Interviewer: How does an antibody grip a largely helical surface where greasy side chains lie among charged ones that are costly to take out of water? That is the problem on Killer protein, from Gammaproteobacteria.

The target is: MRLPLHHRLRSSKTLGKEQNDKSIKHKRLKKFAETGSMAGLPAQFESRLKMILTALHTATNLQDMMDIPALRCHPLKGDRTGEYAVEVNGNWRVTFKIDEPNTFDVNLEDYH

The starting antibody Fv is: VH: EVTLKESGPALVKPTQTLTLTCTFSGFSLDDVLVVVGWIRQPPGKALEWLANIWLMDRKFYNPSLKNRLTISKDTSKNQVVLTMTNMDPVDTATYYCARAYDTAFDVWGQGTMVTVSS VL: DIQMTQSPSSLSASVGDRVTITCLASEDIVDYLAWYQQKPGKAPKLLIYAASSLQSGVPSRFSGSGSGTDYTLTISSLQPEDFATYYCQQSVGKSWTFGGGTKVEIK

Predicted structure:
């Protein structure tokens, strides 16, 4: 049995959505999403990353992300127009793009 | 150390407006993940969420009470204020303020009992 | 607004018993679920956040599980200090609604 960090069964709501392992660019974040391993990630990020990834996996459109107030999902501007961000902490964020029903190009970046 | 403390009147008459102040220390409302919320509990009854406030004046209210509630903050005083209009005896409860970091209330004030009666 | 239905509303148990408390959400709450313990005359205390993450300082006999709409708090071996009321709470929505509570009493 895999660790339960993010292994919810697919629902009919998410049928046809791509698996996280094809949509995540960041190597360590991808391993966390697939296995629950925090290897190579700051331990204090675990809870927040779990919540962000669970929301990204469940969402079928941008409004699903925007409707979770705790995520503080917001669009990026300038030459990053078309990308969206969710804060991990004051120094780190998760970014993603969306082509309904899929989120893709999911990345973890230091932006300070 | 993170602390919160509620202050306000213990007794309010029906139809009056209740104003409660939450004074906190050990954290900042400028933190992107920090939420301050108000929760009440009538004697012997369940917890009832009232309102949350984030930075940049993001705030949400219990929809059954939204026309009666106002939440605001004063970051220079480390205070969050809840105002509840048109008080009624059914609003008799212990009122808590609490800090959430991310998605759960991890630090609570001791609570303040508010009795509404003539 | 997301409804949280908690069951049972009360239970009686003995020290050493395994206790399970369930929380059912009216829609998928995406693991945005917390469990609290409250003793009479005291403020609630956070036990579990993010459905399954144990808050610092909380004994390991407490665990959370579930996903989607169905969540469970388990106490693996009930201790005398665990007789209390337990609440679940969702934080996925605009309203952070609580369940109705489960009172755990000594048998």
């Amino acid at each position: 049995m895999r660790l339960p960090l993010h292994h919810r069964l697919r629902s009919s709501k998410t049928l046809g959505k791509e698996q996280n392992d094809k949509s995540i660019k960041h190597k360590r974040l991808k391993k966390f999403a697939e296995t629950g391993s925090m290897a190579g990630l700051p331990a204090q990020f675990e809870s927040r990353l779990k919540m962000i990834l669970t929301a990204l996996h469940t969402a079928t459109n941008l409004q699903d992300m925007m409707d979770i107030p705790a995520l503080r999902c917001h669009p990026l501007k300038g030459d990053r127009t078309g990308e969206y961000a969710v804060e991990v902490n004051g120094n780190w964020r998760v970014t993603f793009k969306i082509d309904e029903p899929n989120t893709f190009d999911v990345n973890l970046e230091d932006y300070h | 150390e993170v602390t919160l403390k509620e202050s306000g009147p213990a007794l309010v008459k029906p139809t009056q407006t209740l104003t409660l102040t939450c004074t906190f220390s050990g954290f900042s409302l400028d933190d992107v993940l920090v939420v301050v919320g108000w929760i009440r509990q009538p004697p012997g009854k369940a917890l009832e969420w009232l309102a949350n406030i984030w930075l940049m004046d993001r705030k949400f209210y219990n929809p059954s009470l939204k026309n009666r509630l106002t939440i605001s903050k004063d970051t220079s005083k480390n205070q969050v204020v809840l105002t509840m209009t048109n008080m009624d005896p059914v609003d008799t409860a212990t009122y808590y303020c609490a800090r959430a970091y991310d998605t759960a209330f991890d630090v609570w004030g001791q609570g303040t009992m508010v009795t509404v009666s003539s | 607004d997301i409804q949280m239905t908690q069951s049972p509303s009360s239970l009686s148990a003995s020290v050493g018993d395994r206790v399970t408390i369930t929380c059912l959400a009216s829609e998928d709450i995406v693991d945005y679920l917390a469990w609290y313990q409250q003793k009479p005359g005291k403020a609630p205390k956070l036990l579990i956040y993010a459905a399954s993450s144990l808050q610092s300082g909380v004994p390991s006999r407490f665990s959370g599980s579930g996903s989607g709409t169905d969540y469970t708090l388990t106490i693996s071996s009930l201790q005398p200090e665990d007789f209390a009321t337990y609440y679940c709470q969702q934080s996925v929505g605009k309203s952070w609604t609580f369940g109705g509570g489960t009172k755990v009493e000594i048998k």

Designer: Every structure and outcome here is computed, and none is measured. Numbering is sequential along each chain. I label binder residues heavy or light; unlabelled residues are the target's. Each design is compared with the reference, the best so far.

Interviewer: Heavy Trp54, in CDR-H2, grazes Pro69, Ala70 and Arg72. My budget covers only improvements in binding. Does heavy p.Trp54Tyr qualify?

Designer: It doesn't; predicted binding falls sharply. No reliable pose emerges, and such faint contacts don't explain so large a loss.

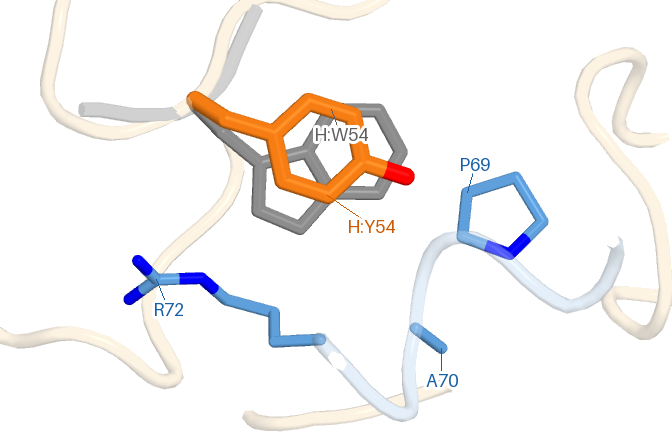
Heavy p.Trp54Tyr overlaid on the reference pose, with the old side chain gray, the new orange, and target Pro69, Ala70 and Arg72 blue. In every panel, a dashed line is a polar contact in that particular model; the text follows the consensus of the predictions, so the two can differ.

Interviewer: Light Val92, in CDR-L3, rests against Ile68. Pick the word for binding with light p.Val92Lys: stronger or weaker?

Designer: Weaker, as predicted on this reference. The placement is uncertain, so contacts offer no explanation.

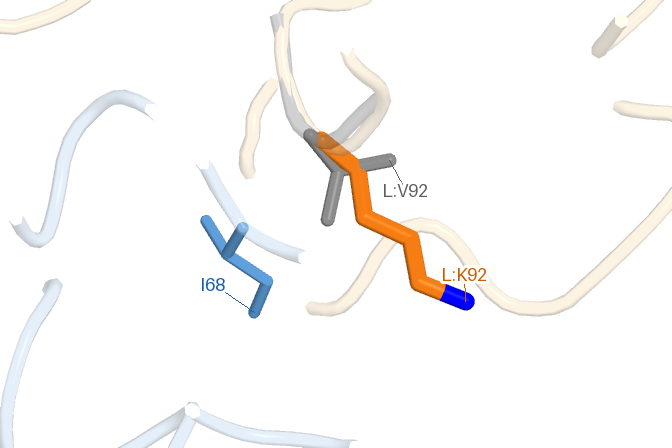
Light p.Val92Lys overlaid on the reference pose, beside target Ile68.

Interviewer: Light Trp96, in CDR-L3, has no consistent target contact. Is the binder worse after light p.Trp96Phe?

Designer: Yes, it is predicted to bind far worse, with no dependable pose. The larger ring may support the binding loops from within.

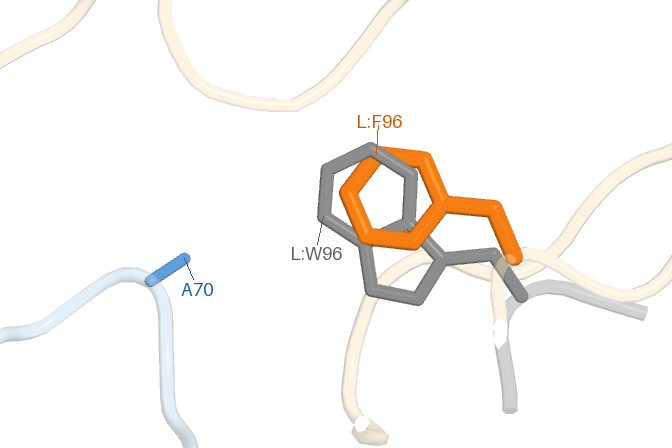
Light p.Trp96Phe near target Ala70.

Interviewer: Light Tyr32, in CDR-L1, lies against Met51 and Ile68 and hydrogen-bonds to the Met51 backbone. How does light p.Tyr32His change affinity?

Designer: It probably lowers it greatly. The modelled pose is unresolved, but a smaller, more polar ring plausibly covers this greasy patch poorly.

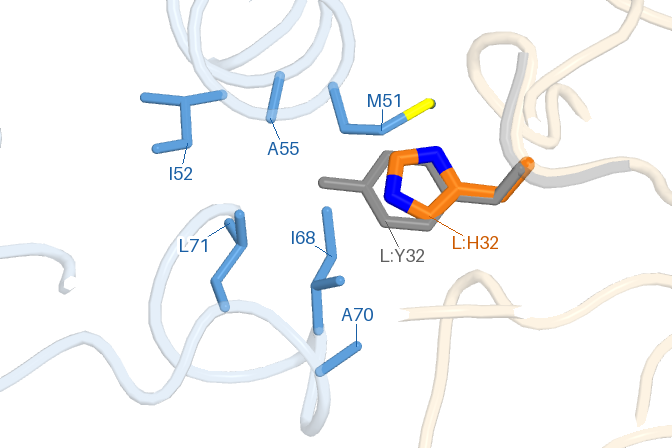
Light p.Tyr32His overlaid on the reference pose, among target Met51, Ile68 and Ala70.

Interviewer: Heavy Arg58, in CDR-H2, touches Pro69 and hydrogen-bonds to its backbone, close to the likewise positive Arg72. Does heavy p.Arg58Phe earn a place in my budget?

Designer: No; computed binding drops steeply, without a trustworthy pose. Phenylalanine cannot donate that hydrogen bond, which may matter more than relieving repulsion.

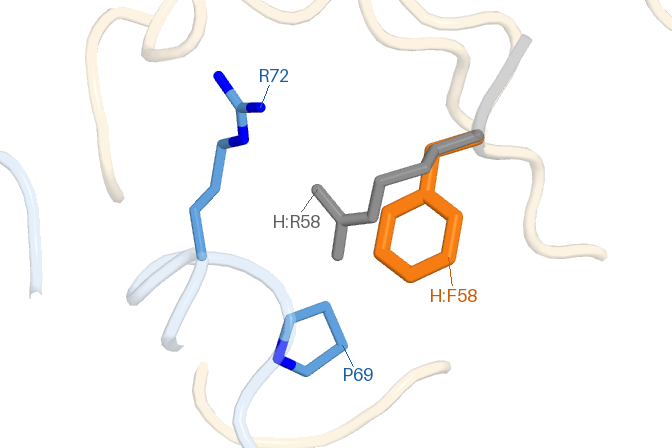
Heavy p.Arg58Phe overlaid on the reference pose, beside target Pro69 and Arg72.

Interviewer: Heavy Leu55, in CDR-H2, just brushes Arg72. Stronger or weaker with heavy p.Leu55Asn?

Designer: Stronger, by prediction, so this becomes the reference. Asparagine also only brushes Arg72, while heavy Trp54 now settles against Ala70. A polar side chain may suit the charged neighbour and help seat the loop.

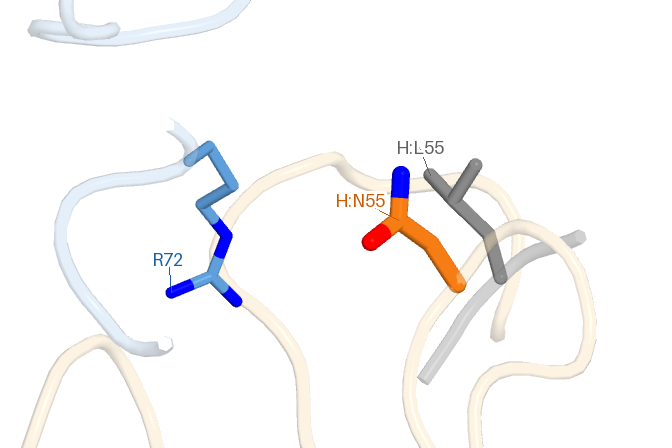
Heavy p.Leu55Asn beside target Arg72.

Interviewer: Light Tyr32 keeps its Met51 and Ile68 contacts and now meets Ala70 too. Does light p.Tyr32Arg make a worse binder?

Designer: Yes, far worse in the prediction, with no convincing pose. Burying a charge in that hydrophobic patch is probably costly.

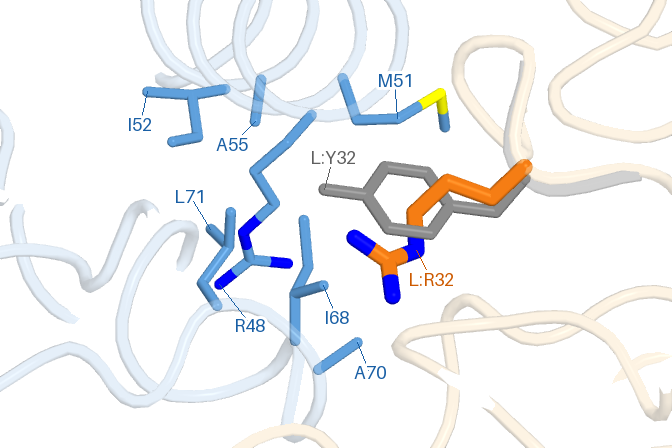
Light p.Tyr32Arg overlaid on the reference pose, among target Arg48, Met51, Ile68 and Ala70.

Interviewer: Heavy Val34, in CDR-H1, scarcely reaches Arg72. What does heavy p.Val34Tyr do to affinity?

Designer: It is expected to lower it. Tyrosine finds no lasting partner, and heavy Val32 loses contact with Glu87. The bulk may disturb the loop.

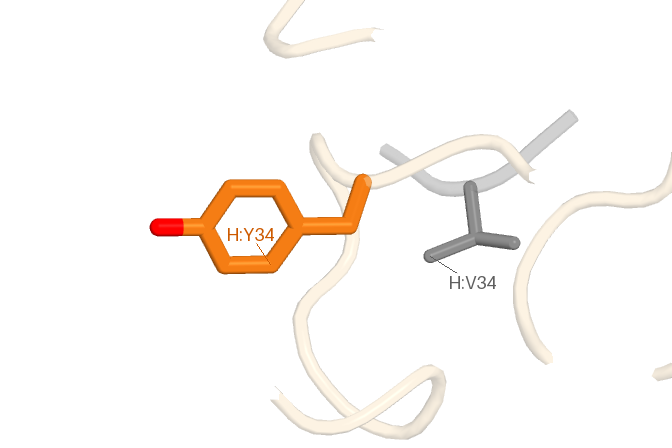
Heavy p.Val34Tyr, with no target residue close enough to draw.

Interviewer: Back to light Tyr32, on Met51, Ile68 and Ala70. Does light p.Tyr32Ile qualify for funding?

Designer: It doesn't; predicted binding goes down. Isoleucine touches only Met51, without the hydrogen bond. Heavy Thr103 gains contact with Met51, but heavy Arg58 leaves Pro69 and light Ala50 loses its backbone hydrogen bond to Lys50. Greasiness alone apparently cannot replace tyrosine's shape and reach.

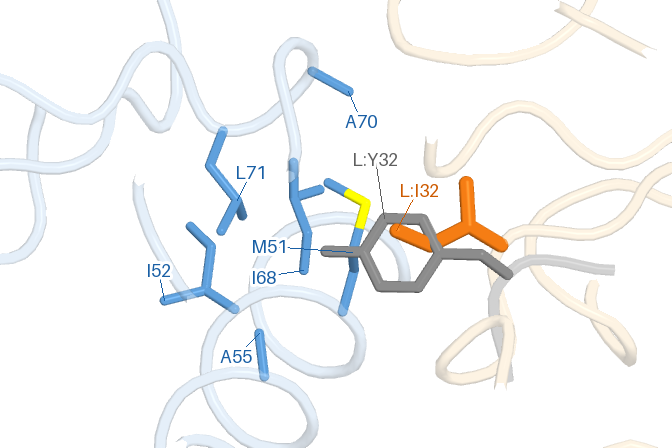
Light p.Tyr32Ile among target Met51, Ile68 and Ala70.

Interviewer: Light Asp31, in CDR-L1, skims Lys50, Met51 and Thr54. Is binding stronger or weaker with light p.Asp31Tyr?

Designer: Weaker, as modelled. Tyrosine leans on Thr54, but heavy Val32 comes off Arg72, heavy Arg58 loses its packing with Pro69, and light Val30 leaves Thr58. Fitting the ring may shift the binder.

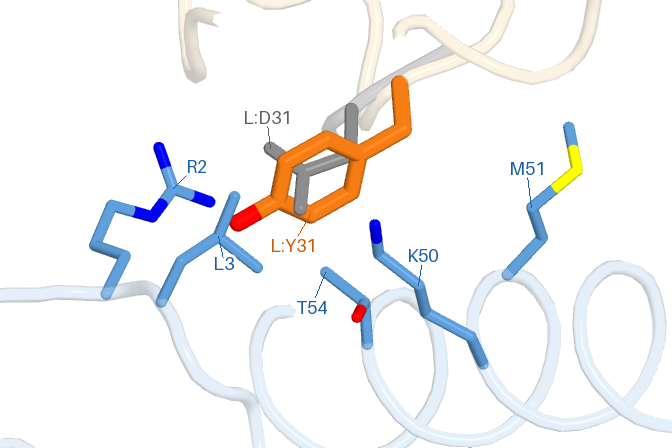
Light p.Asp31Tyr near target Lys50, Met51 and Thr54.

Interviewer: Take that same lightly engaged aspartate. Is light p.Asp31Leu worse than the reference?

Designer: No, predicted binding is about the same, and the reference stays. Leucine presses against Lys50 and Thr54, while heavy Val32 loses Arg72 and light Tyr32 loses its hydrogen bond. The gains and losses may cancel.

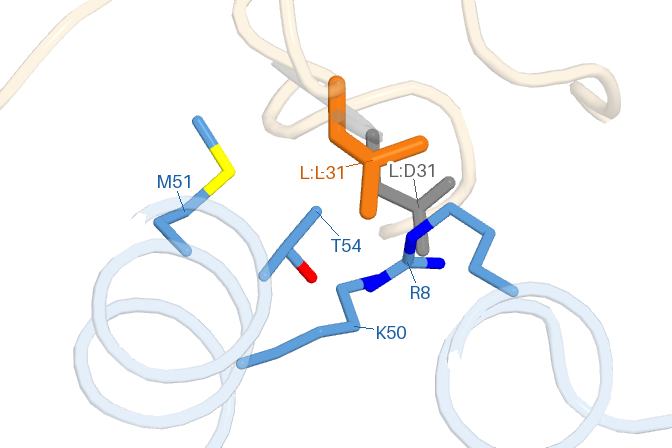
Light p.Asp31Leu near target Arg8, Lys50, Met51 and Thr54.

Interviewer: Light Val92 still rests on Ile68. How does light p.Val92Lys change affinity on the current reference?

Designer: It is predicted to raise it, and the swap is carried forward. Lysine keeps the Ile68 contact, presumably through its hydrocarbon stem. Hydrogen bonds from light Tyr32 to Met51 and from light Ala50 and light Ser52 to Lys50 disappear, so contacts don't explain the gain. The same swap fares worse without heavy Asn55, suggesting that its value depends on context.

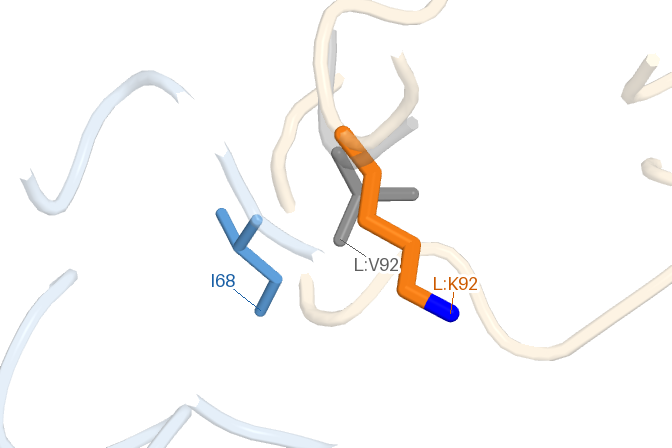
Light p.Val92Lys beside target Ile68.

Interviewer: Heavy Val35, in CDR-H1, makes glancing contact with Arg72. Is heavy p.Val35Lys worth my budget?

Designer: No; computed binding declines. Lysine holds nothing on the target, although light Ala50 and light Ser52 regain their bonds to Lys50. More positive charge near Arg72 may be unwelcome.

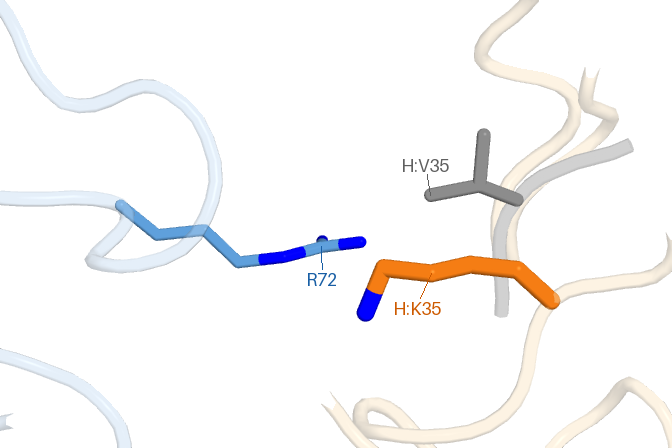
Heavy p.Val35Lys near target Arg72.

Interviewer: Light Val30, in CDR-L1, nestles against Thr54, Ala55 and Thr58. Stronger or weaker after light p.Val30Ala?

Designer: Weaker, the prediction says. Alanine merely grazes Met51. Heavy Leu33 gains contacts with Arg72 and Asn89, including a backbone hydrogen bond to Arg72, but these seemingly cannot repay the loss of valine's fit against the helix.

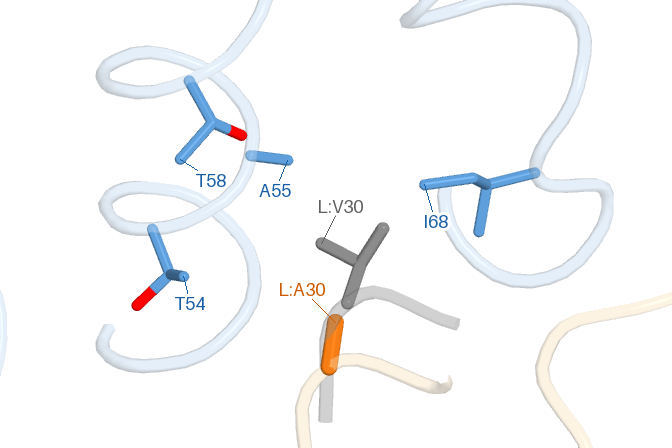
Light p.Val30Ala near target Thr54, Ala55, Thr58 and Ile68.

Interviewer: Heavy Asp102, in CDR-H3, forms a salt bridge with Arg48. Is the binder worse after heavy p.Asp102Trp?

Designer: Yes, it is expected to bind far worse. The pose changes, with tryptophan against Ala33, Leu53, Thr54 and His57 and hydrogen-bonded to the Ala33 backbone. The salt bridge probably helps fix the binder's orientation.

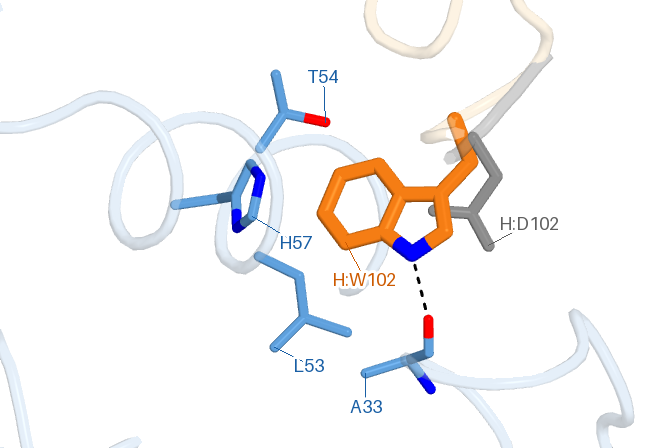
Heavy p.Asp102Trp with the reference overlaid on the new pose, near target Ala33, Leu53, Thr54 and His57.

Interviewer: Light Ser53, in CDR-L2, has no regular partner on the target. How does light p.Ser53Tyr affect affinity?

Designer: It raises predicted affinity, making this the reference. Tyrosine hydrogen-bonds to Glu46 and lies along Glu46, Ser47 and Lys50, while light Asp31 gains a salt bridge with Lys50. The ring seems to span a gap that serine cannot.

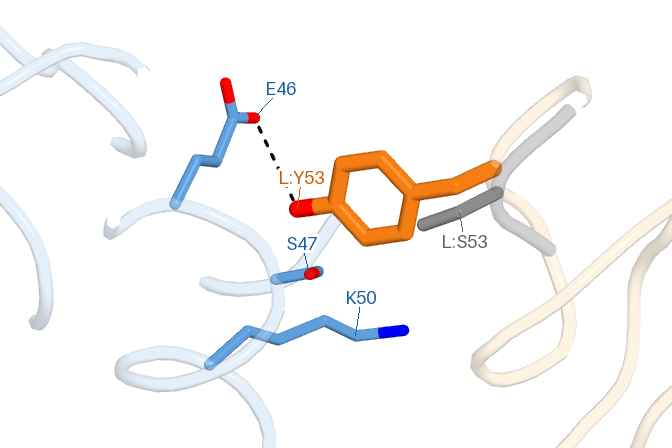
Light p.Ser53Tyr beside target Glu46, Ser47 and Lys50.

Interviewer: Heavy Leu33, in CDR-H1, sits against Arg48. Does heavy p.Leu33Asp qualify as an improvement worth paying for?

Designer: It doesn't; modelled binding goes down. Aspartate forms a salt bridge with Arg72 and touches Asn89, while heavy Thr103 gains contact with Met51 and light Asp31 loses it. The new charge pair may not cover the cost of shedding water and giving up leucine's packing.

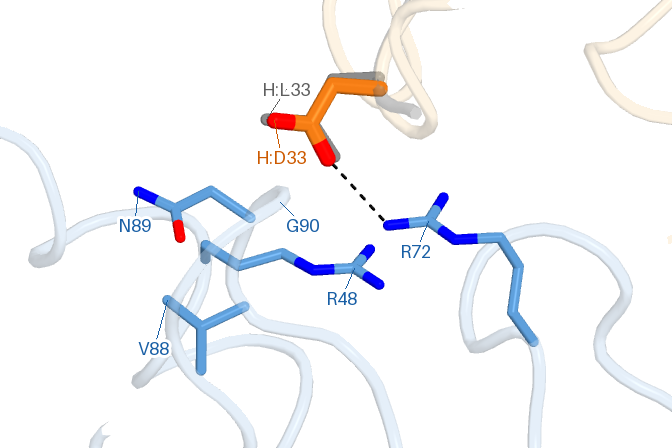
Heavy p.Leu33Asp among target Arg48, Arg72 and Asn89.

Interviewer: Which design ranks highest overall?

Designer: The one with heavy p.Leu55Asn + light p.Ser53Tyr + light p.Val92Lys. It is predicted to bind far better than the start, with a confidently modelled interface in which heavy Asn55 hydrogen-bonds to Arg72.

Its sequence is: VH: EVTLKESGPALVKPTQTLTLTCTFSGFSLDDVLVVVGWIRQPPGKALEWLANIWNMDRKFYNPSLKNRLTISKDTSKNQVVLTMTNMDPVDTATYYCARAYDTAFDVWGQGTMVTVSS VL: DIQMTQSPSSLSASVGDRVTITCLASEDIVDYLAWYQQKPGKAPKLLIYAASYLQSGVPSRFSGSGSGTDYTLTISSLQPEDFATYYCQQSKGKSWTFGGGTKVEIK

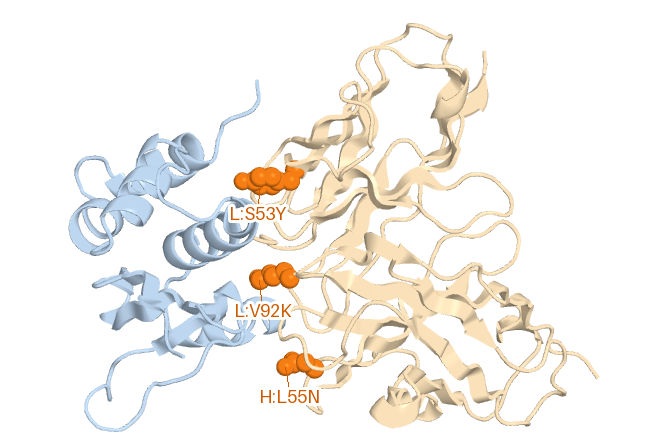
The whole final complex, with the target pale blue, the binder pale orange and the side chains that differ from the start as orange spheres.

Interviewer: So what does this target want from a binder?

Designer: The predictions favor close packing over its hydrophobic patch: tyrosine at light 32 on Met51 and Ile68, a branched valine at light 30 on Thr54, Ala55 and Thr58, and the rings of heavy Trp54 and heavy Phe60 on Pro69, whose backbone takes a hydrogen bond from heavy Arg58.

Around that patch, they favor matched polar partners: heavy Asp102 for Arg48, with heavy Leu33 alongside, neutral heavy Asn55 for Arg72, and light Tyr53 for Glu46. Light Asp31 pairs with Lys50, though leucine is tolerated there on an earlier reference. Light Lys92 on Ile68 helps only in the design that already has heavy Asn55.

They disfavor shrinking heavy Trp54, light Trp96 or light Val30, replacing light Tyr32, adding tyrosine at heavy 34 or light 31, and introducing aspartate at heavy 33 or lysine at heavy 35. They also weigh strongly against trading the polar anchors, heavy Arg58 and heavy Asp102, for aromatic bulk.